Nanobody design against a bacterial type II toxin-antitoxin system RelE/ParE family toxin

Target toxin: MKPVHFVGSSREDLRELPESVQETSGFQLFKVQQGKEPDDWKPMPTVGAGVQEIRVREASGAYRVFYVAKFQEAVYVLHVFEKRSQKTA

Starting nanobody, numbered sequentially along the chain: QVQLQESGGGLVQAGGSLRLSCAASERDFVVLSFGWFRQAPGREREFLAQITWFLGRTYYAESVKDRTTISRDNAKNTVYLEMNNLNADDTGIYFCAARRFKYNVRRGEVDYWGQGTQVTVSS

Predicted starting complex, target first:
């Protein structure tokens, strides 16, 4: 099972999200490490070749984990964020 | 079916240090969050520290945080507890605990307990 490597600030960004989001993201990345697909994902070719996003939706918000898994040595987590919807009053 | 095996207990002098190990099966280690607990005679089991599975975050009981370190070595499938500046109140049975896929070991249901290892602090 190949390891997960965090690029840039992605580890710290994930650590700032709710613990349930961290648990869910970890579980989805564990599936990717085993060669399986996340439960809810989408390709992101505009970000880069082989880049995909895990989509995590909870009562606290919608979150995204961008990763690439095509390399044999590791699954790389590139970017993590909350997808914000904002209604201006 | 996770088996947790504590080691490193025994007699330690006051002012000394302890280093406990908890070995787990290779198959399950990477998805387990771990906690260390202890039980002094006549007292309830006390949370000491935890380390989460995915991101390796550490949390400590306030009473011991200044002298305690939890760590994990994924290559050896082992979790460690170090505690310095021991005193008689640290005497007790130390337990490794684990929870699958969940972070919070100190608040939630523990899935697996070790058998415990005795630590006795002499004055």
């Amino acid at each position: 099972m190949k390891p997960v490597h965090f690029v840039g600030s992605s580890r710290e960004d994930l650590r700032e999200l709710p613990e349930s989001v961290q648990e869910t993201s970890g579980f989805q990345l564990f599936k990717v490490q085993q060669g399986k697909e996340p439960d809810d994902w989408k390709p992101m070719p505009t970000v880069g070749a082989g880049v995909q996003e895990i989509r995590v939706r909870e009562a606290s918000g919608a979150y995204r984990v961008f990763y690439v898994a095509k390399f044999q040595e590791a699954v790389y987590v590139l970017h993590v964020f909350e997808k914000r919807s904002q209604k201006t009053a | 079916q996770v088996q947790l095996q504590e080691s490193g207990g025994g007699l330690v002098q006051a002012g000394g240090s302890l280093r406990l190990s908890c070995a787990a099966s290779e198959r399950d280690f990477v998805v387990l969050s771990f906690g260390w607990f202890r039980q002094a005679p006549g007292r309830e089991r006390e949370f000491l520290a935890q380390i989460t599975w995915f991101l390796g975050r550490t949390y400590y009981a306030e009473s011991v945080k200044d002298r305690t370190t939890i760590s994990r070595d994924n290559a050896k499938n082992t979790v460690y507890l170090e505690m310095n500046n021991l005193n008689a109140d640290d005497t007790g049975i130390y337990f490794c605990a684990a929870r699958r896929f969940k972070y919070n070991v100190r608040r939630g249901e523990v899935d697996y307990w070790g058998q415990g290892t005795q630590v006795t602090v002499s004055s």

All structures and binding effects described here were computed, and none was measured.

Step 1. F54->M + F101->N was made on the starting nanobody, which served as the template. F54 in CDR2 lay against target F6, L14, Q22, S25, G26 and L29, and F101 in CDR3 against target F27 and F30. The mutant's predicted target binding was greatly diminished, and the template was kept. No reliable binding mode emerged. Two aromatic rings had left a largely nonpolar surface at once, and either loss could have been responsible.

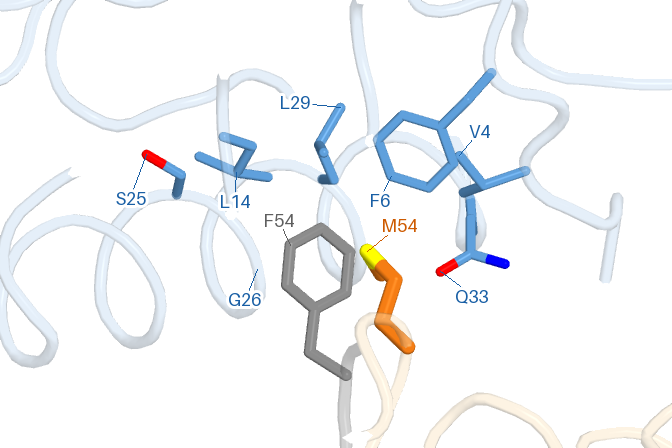
F54->M among target residues including F6, L14, G26 and L29, with the old side chain in gray, the new one in orange and the target's residues in blue. These views use one predicted model apiece and draw its polar contacts as dashes; the text counts only contacts that most of the models share.

Step 2. W53->L replaced the CDR2 tryptophan that rested on G26 and F27 of a target helix. Incorporating it was predicted to reduce affinity sharply, so the template stayed. The variant could not be placed on the toxin with confidence. Glycine leaves a flat opening on a helix face, which a broad indole ring probably covered better than leucine could.

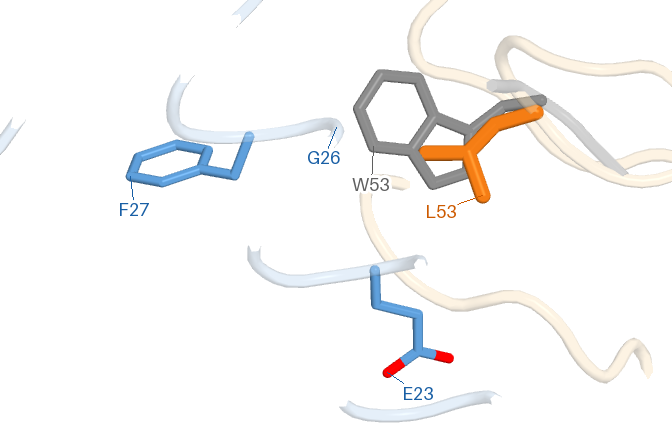
W53->L, laid onto the template's pose, beside target E23, G26 and F27.

Step 3. L55->N + F101->Y altered both CDR2 and CDR3. L55 touched target F6, R11, L14, R15 and Q22, with its backbone hydrogen-bonded to both arginines, while F101 met target F27 and F30. The prediction: a much worse binder, which was set aside. Its position on the target was uncertain. Both replacements brought polar groups to hydrophobic contacts, a plausible cost that could not be divided between them.

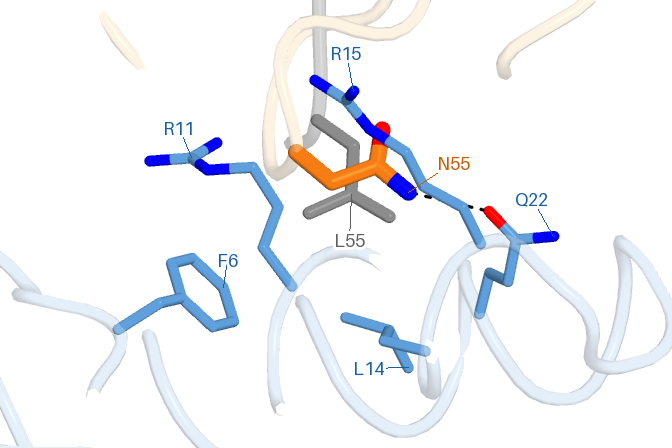
L55->N with target F6, R11, L14, R15 and Q22.

Step 4. W53->T + K102->R changed the ring over target G26 and F27, together with the CDR3 lysine that formed a salt bridge to target E23. Modelled engagement of the target waned severely, and neither replacement was retained. No dependable complex was obtained. Arginine preserved the positive charge, so the much smaller threonine was the likelier cause, although the pair did not establish that.

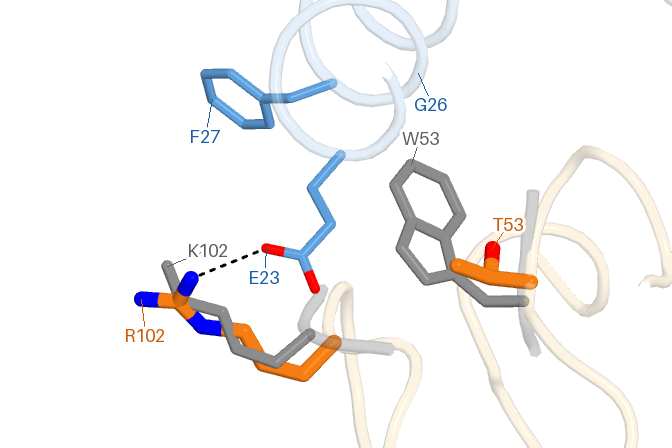
W53->T + K102->R near target E23, G26 and F27.

Step 5. Y103->H replaced a CDR3 tyrosine that lay along target E19, Q22 and E23 and hydrogen-bonded to E23 through its backbone. Basically, it left predicted binding where it was, and the template was unchanged. H103 touched the same three residues and kept the hydrogen bond. This suggested that another flat ring could serve here and that the tyrosine hydroxyl was dispensable.

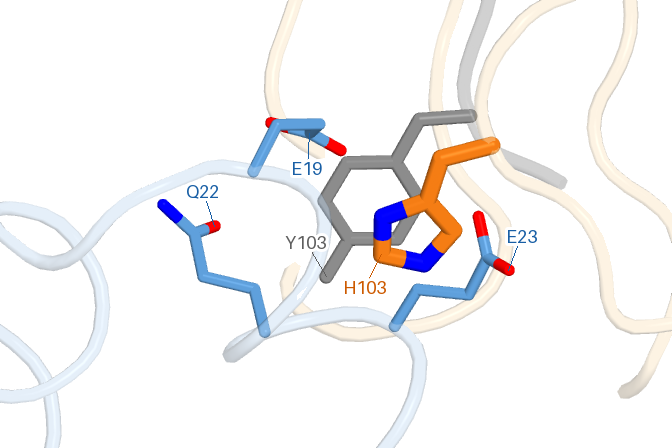
Y103->H alongside target E19, Q22 and E23.

Step 6. W53->I put a branched aliphatic side chain in place of the indole on target G26 and F27. The mutant's computed binding was strongly diminished, and the template kept its tryptophan. As with leucine, no convincing bound arrangement was found. Hydrophobicity alone was apparently insufficient, which pointed to the size and flatness of the ring.

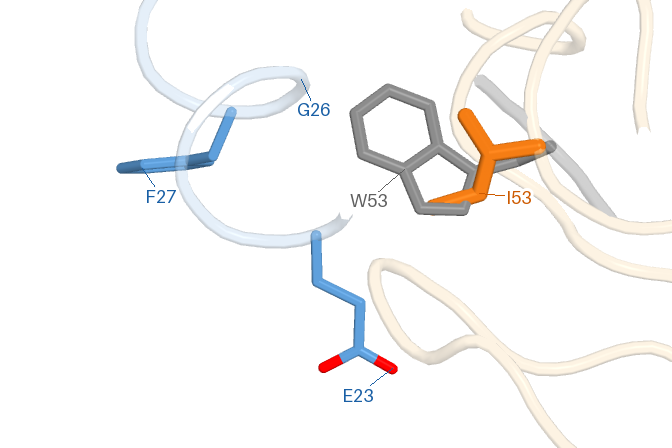
W53->I, superimposed on the template's pose, with target E23, G26 and F27.

Step 7. W53->S exchanged the same tryptophan, the binder's cover for target G26 and F27, for a small polar residue. Incorporating serine was predicted to lower affinity greatly, and it was discarded. The model gave no trustworthy placement. Serine presumably left the helix face uncovered and offered the target's F27 almost nothing to lean on.

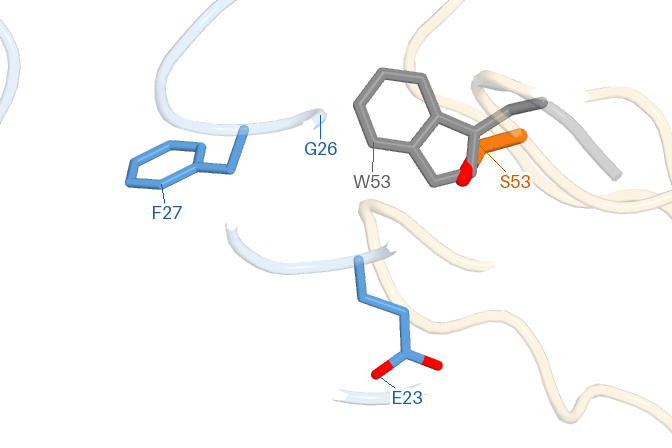
W53->S facing target E23, G26 and F27.

Step 8. L55->Y + K102->I replaced the leucine set among target F6, R11, L14, R15 and Q22 and the lysine paired with target E23. The computed result: a far worse binder, leaving the template in place. How the variant would bind was unresolved. Tyrosine may have fitted the leucine's site poorly, and isoleucine could not form a salt bridge, but the two effects were not separated.

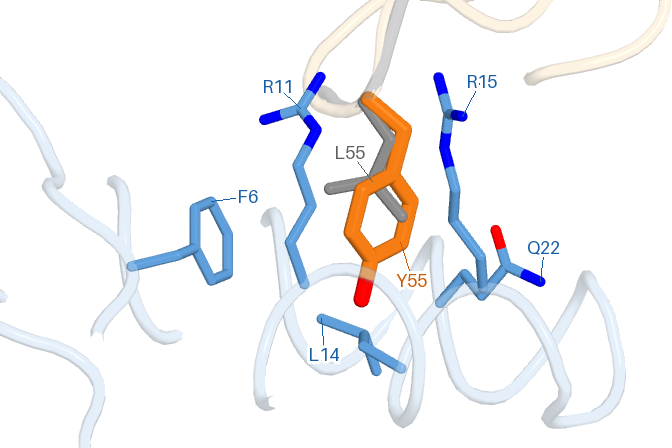
L55->Y, laid onto the template's pose, among target F6, R11, L14, R15 and Q22.

Step 9. F54->Y + K102->R added a hydroxyl to the ring that touched target F6, L14, G26, L29 and their neighbors, and enlarged the cation paired with target E23. Predicted engagement of the target fell steeply, and the pair was dropped. There was no credible complex to inspect. The hydroxyl may have lacked room or a partner in the nonpolar site. However, K102->R had also been present in step 4 and could not be cleared of blame.

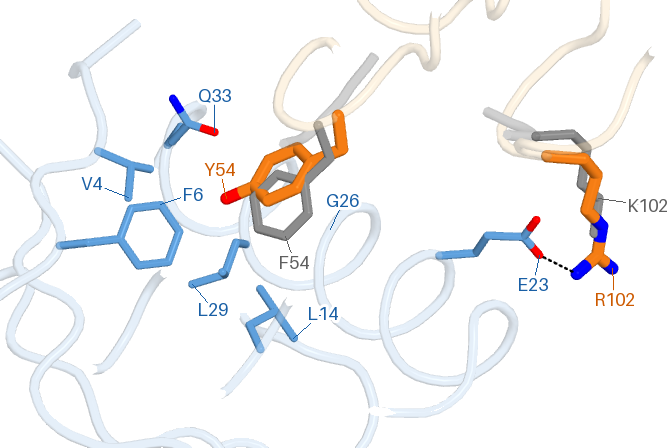
F54->Y + K102->R with target residues including F6, L14, E23, G26 and L29.

Step 10. F54->M + L55->S changed adjacent CDR2 residues that shared target F6, L14 and Q22, with F54 also reaching L29 and L55 reaching R11 and R15. Basically, the pair pushed expected binding far downward, and the template stood. The variant found no well-defined position. A flexible methionine next to a small serine probably could not reproduce the hydrophobic shape of the original pair.

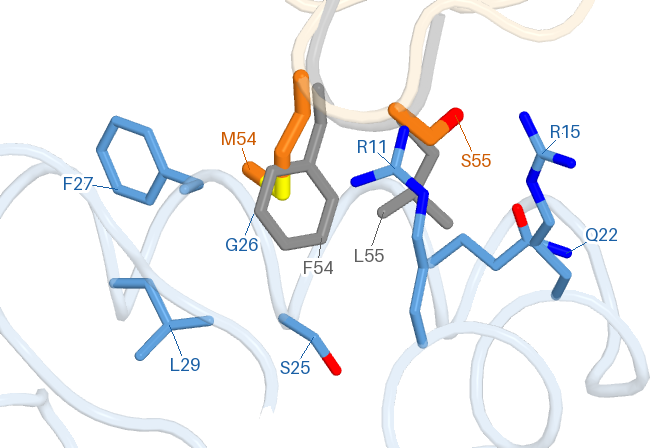
F54->M + L55->S, superimposed on the template's pose, near target R11, R15, Q22, G26 and L29.

Step 11. F54->N on its own put an amide where the phenyl ring had met target F6, L14, Q22, S25, G26 and L29. The mutant's modelled binding was drastically diminished, so F54 remained. No bound structure could be assigned reliably. This single replacement showed that the prediction depended on position 54, likely because a small polar group could neither fill the site nor make up for its lost water there.

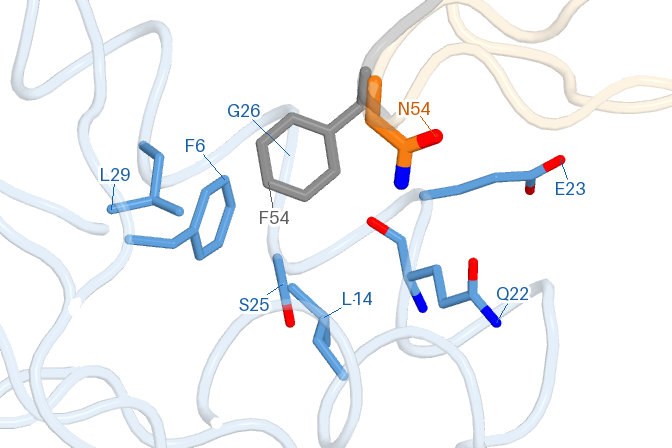
F54->N surrounded by target residues including F6, L14, G26 and L29.

Step 12. Y103->F removed the hydroxyl from the CDR3 ring that lay on target E19, Q22 and E23. Incorporating it was predicted to boost affinity greatly, and this variant became the template. F103 still touched Q22 and E23 and kept the backbone hydrogen bond to E23. Its contact with E19 lapsed, as did the packing of binder L55 against target R15. These contacts did not explain the gain. Possibly a wholly nonpolar ring was easier to bury against the stems of the target side chains than either tyrosine or histidine.

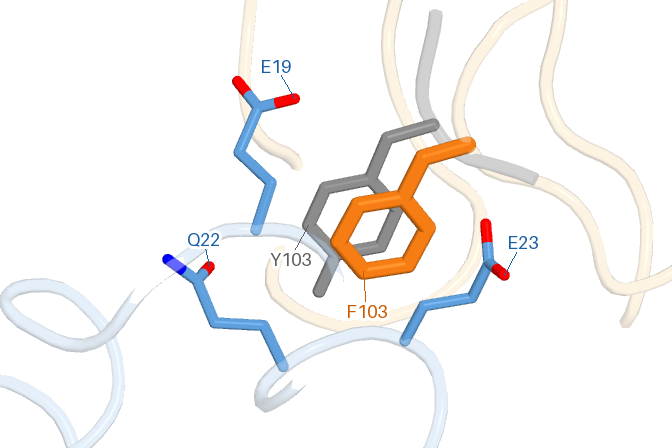
Y103->F next to target E19, Q22 and E23.

Step 13. R57->K + N104->R was made on the template carrying F103. R57 in CDR2 lay against target R15, placing like charges close together, and N104 in CDR3 only grazed target E23. The prediction: a better binder, adopted as the new template. K57 still touched R15, without the close approach of charges, and hydrogen-bonded to target Q22. R104 formed a salt bridge with target E19. Reduced repulsion and the new ion pair were both plausible contributors, and neither was tested alone.

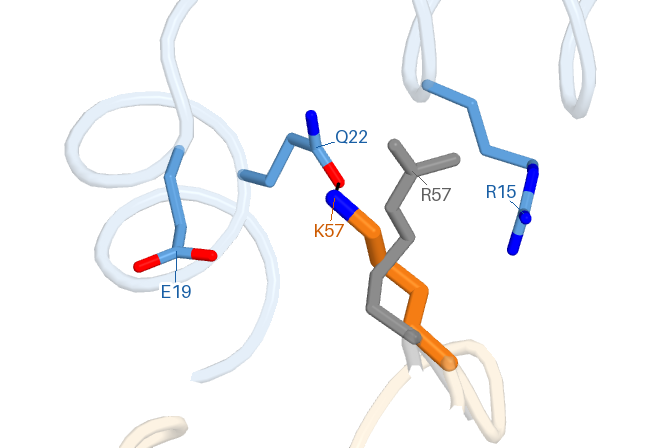
R57->K with target R15, E19 and Q22.

Step 14. F54->I + L55->F moved the aromatic ring one position along CDR2. In the template, F54 touched target F6, L14, Q22, G26 and L29, while L55 touched F6, R11, L14 and Q22 and made a backbone hydrogen bond to R11. Computed engagement of the target weakened greatly, and the template was kept. I54 reached only G26. F55 lay on F6, R11, L14 and R15 but lacked the hydrogen bond. Binder W53 also lost a contact with target F30, and K57 its bond to Q22. Both new residues were hydrophobic, so the fit seemed to depend on having each shape in its particular place.

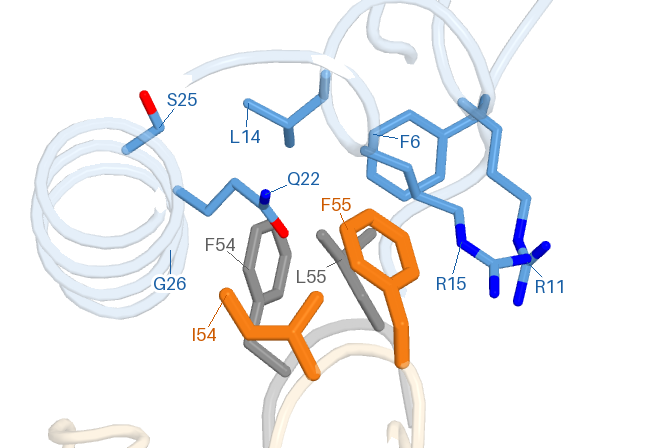
F54->I + L55->F against target residues including F6, R11, L14, R15 and G26.

Step 15. F34->M + G56->D changed a CDR1 residue with no consistent target contact and a CDR2 glycine that just brushed target R11. Basically, the pair pushed predicted binding upward, and both replacements entered the template. M34 remained without a steady contact, and D56 still only skimmed R11. Nearby, the L55 backbone gained a hydrogen bond to target R15, while F54 lost contact with target Q22. The direct contacts offered little explanation. A negative charge near the target's arginines or a small shift of the loops may have helped.

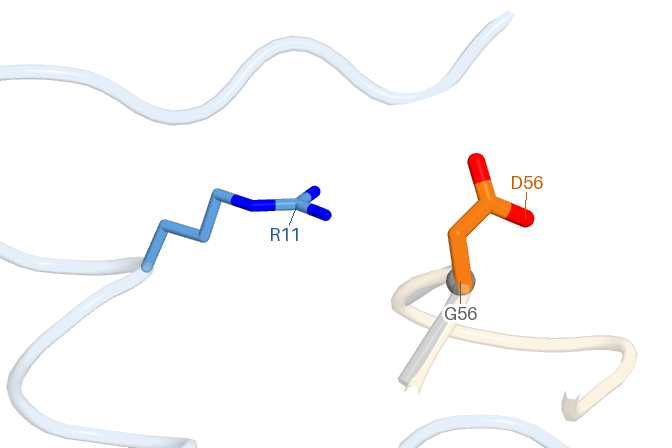
G56->D beside target R11.

Step 16. F54->G + F101->K replaced the ring on target F6, L14, G26 and L29 and the ring on target F27 and F30. The mutant's expected binding was heavily diminished, and the template was retained. The complex could no longer be modelled with confidence. Glycine would have left the first site empty and lysine brought a charge to the aromatic second site, so either might have been enough.

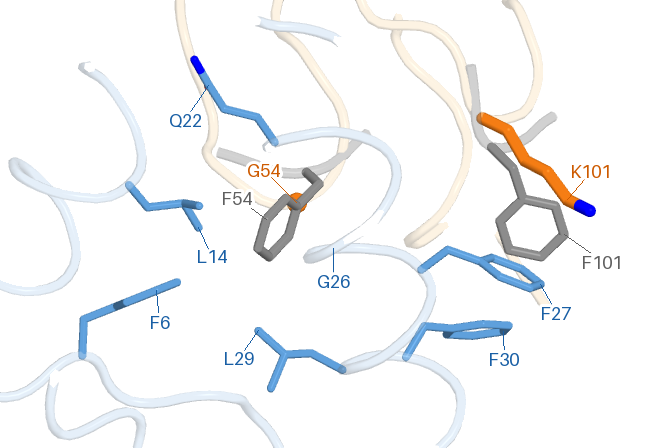
F54->G + F101->K with target residues including F6, L14, F27, L29 and F30.

Step 17. L55->Q replaced the leucine that touched target F6, R11, L14 and Q22 and hydrogen-bonded through its backbone to R11 and R15. Incorporating glutamine was predicted to cut affinity sharply, and it was not carried forward. Q55 kept only the backbone bond to R15. Binder D28 picked up target F30 and F54 picked up S25, but W53 lost F30 and K57 lost its bond to Q22. The polar side chain apparently could not take over the leucine's packing, and the neighboring contacts shifted.

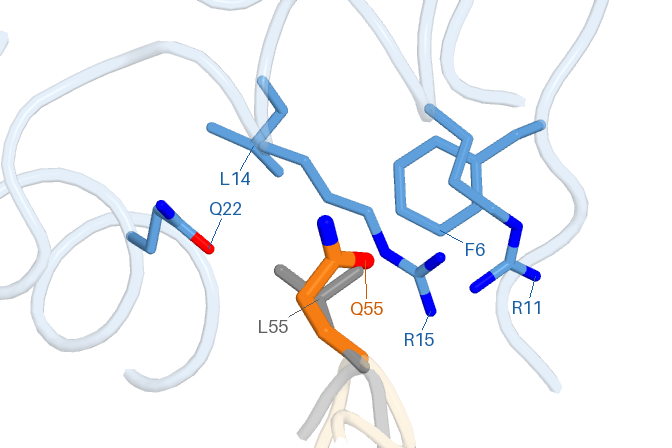
L55->Q among target F6, R11, L14, R15 and Q22.

The best design was the template from step 15, carrying F34->M + G56->D + R57->K + Y103->F + N104->R. Its interface was modelled with confidence, and it was predicted to bind far better than the starting nanobody.

Final sequence: QVQLQESGGGLVQAGGSLRLSCAASERDFVVLSMGWFRQAPGREREFLAQITWFLDKTYYAESVKDRTTISRDNAKNTVYLEMNNLNADDTGIYFCAARRFKFRVRRGEVDYWGQGTQVTVSS

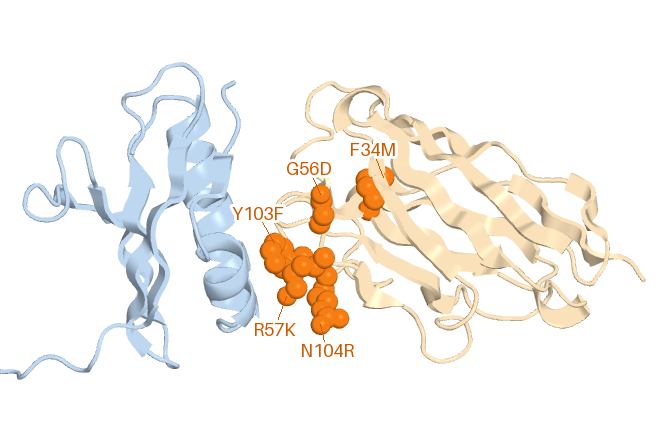
The whole final complex, with the target in pale blue, the binder in pale orange and the side chains that differ from the start as orange spheres.

For this target, the predictions favored a closely fitted hydrophobic core in CDR2: a broad W53 over target G26, F27 and F30, F54 against target F6, L14, G26 and L29, and L55 beside target F6 and L14 with its backbone bonded to R11 and R15. Every variant that altered one of these residues fared far worse, even when the replacement was hydrophobic. Binder V31 on target F30 and F101 on F27 and F30 extended this surface, although V31 was never varied and F101 never alone.

Around target E19, Q22 and E23, the predictions favored phenylalanine at binder position 103 over tyrosine or histidine, flanked by positive charges: K102 for E23 and R104 for E19. Binder K57 and Y59 added hydrogen bonds to target Q22 and E19. Support for K57, R104, M34 and D56 came only from pairs of replacements, and K102 was never changed by itself. The models argued for avoiding smaller, more polar or reshuffled side chains at binder positions 53 to 55 and, more tentatively, an arginine crowded against target R15.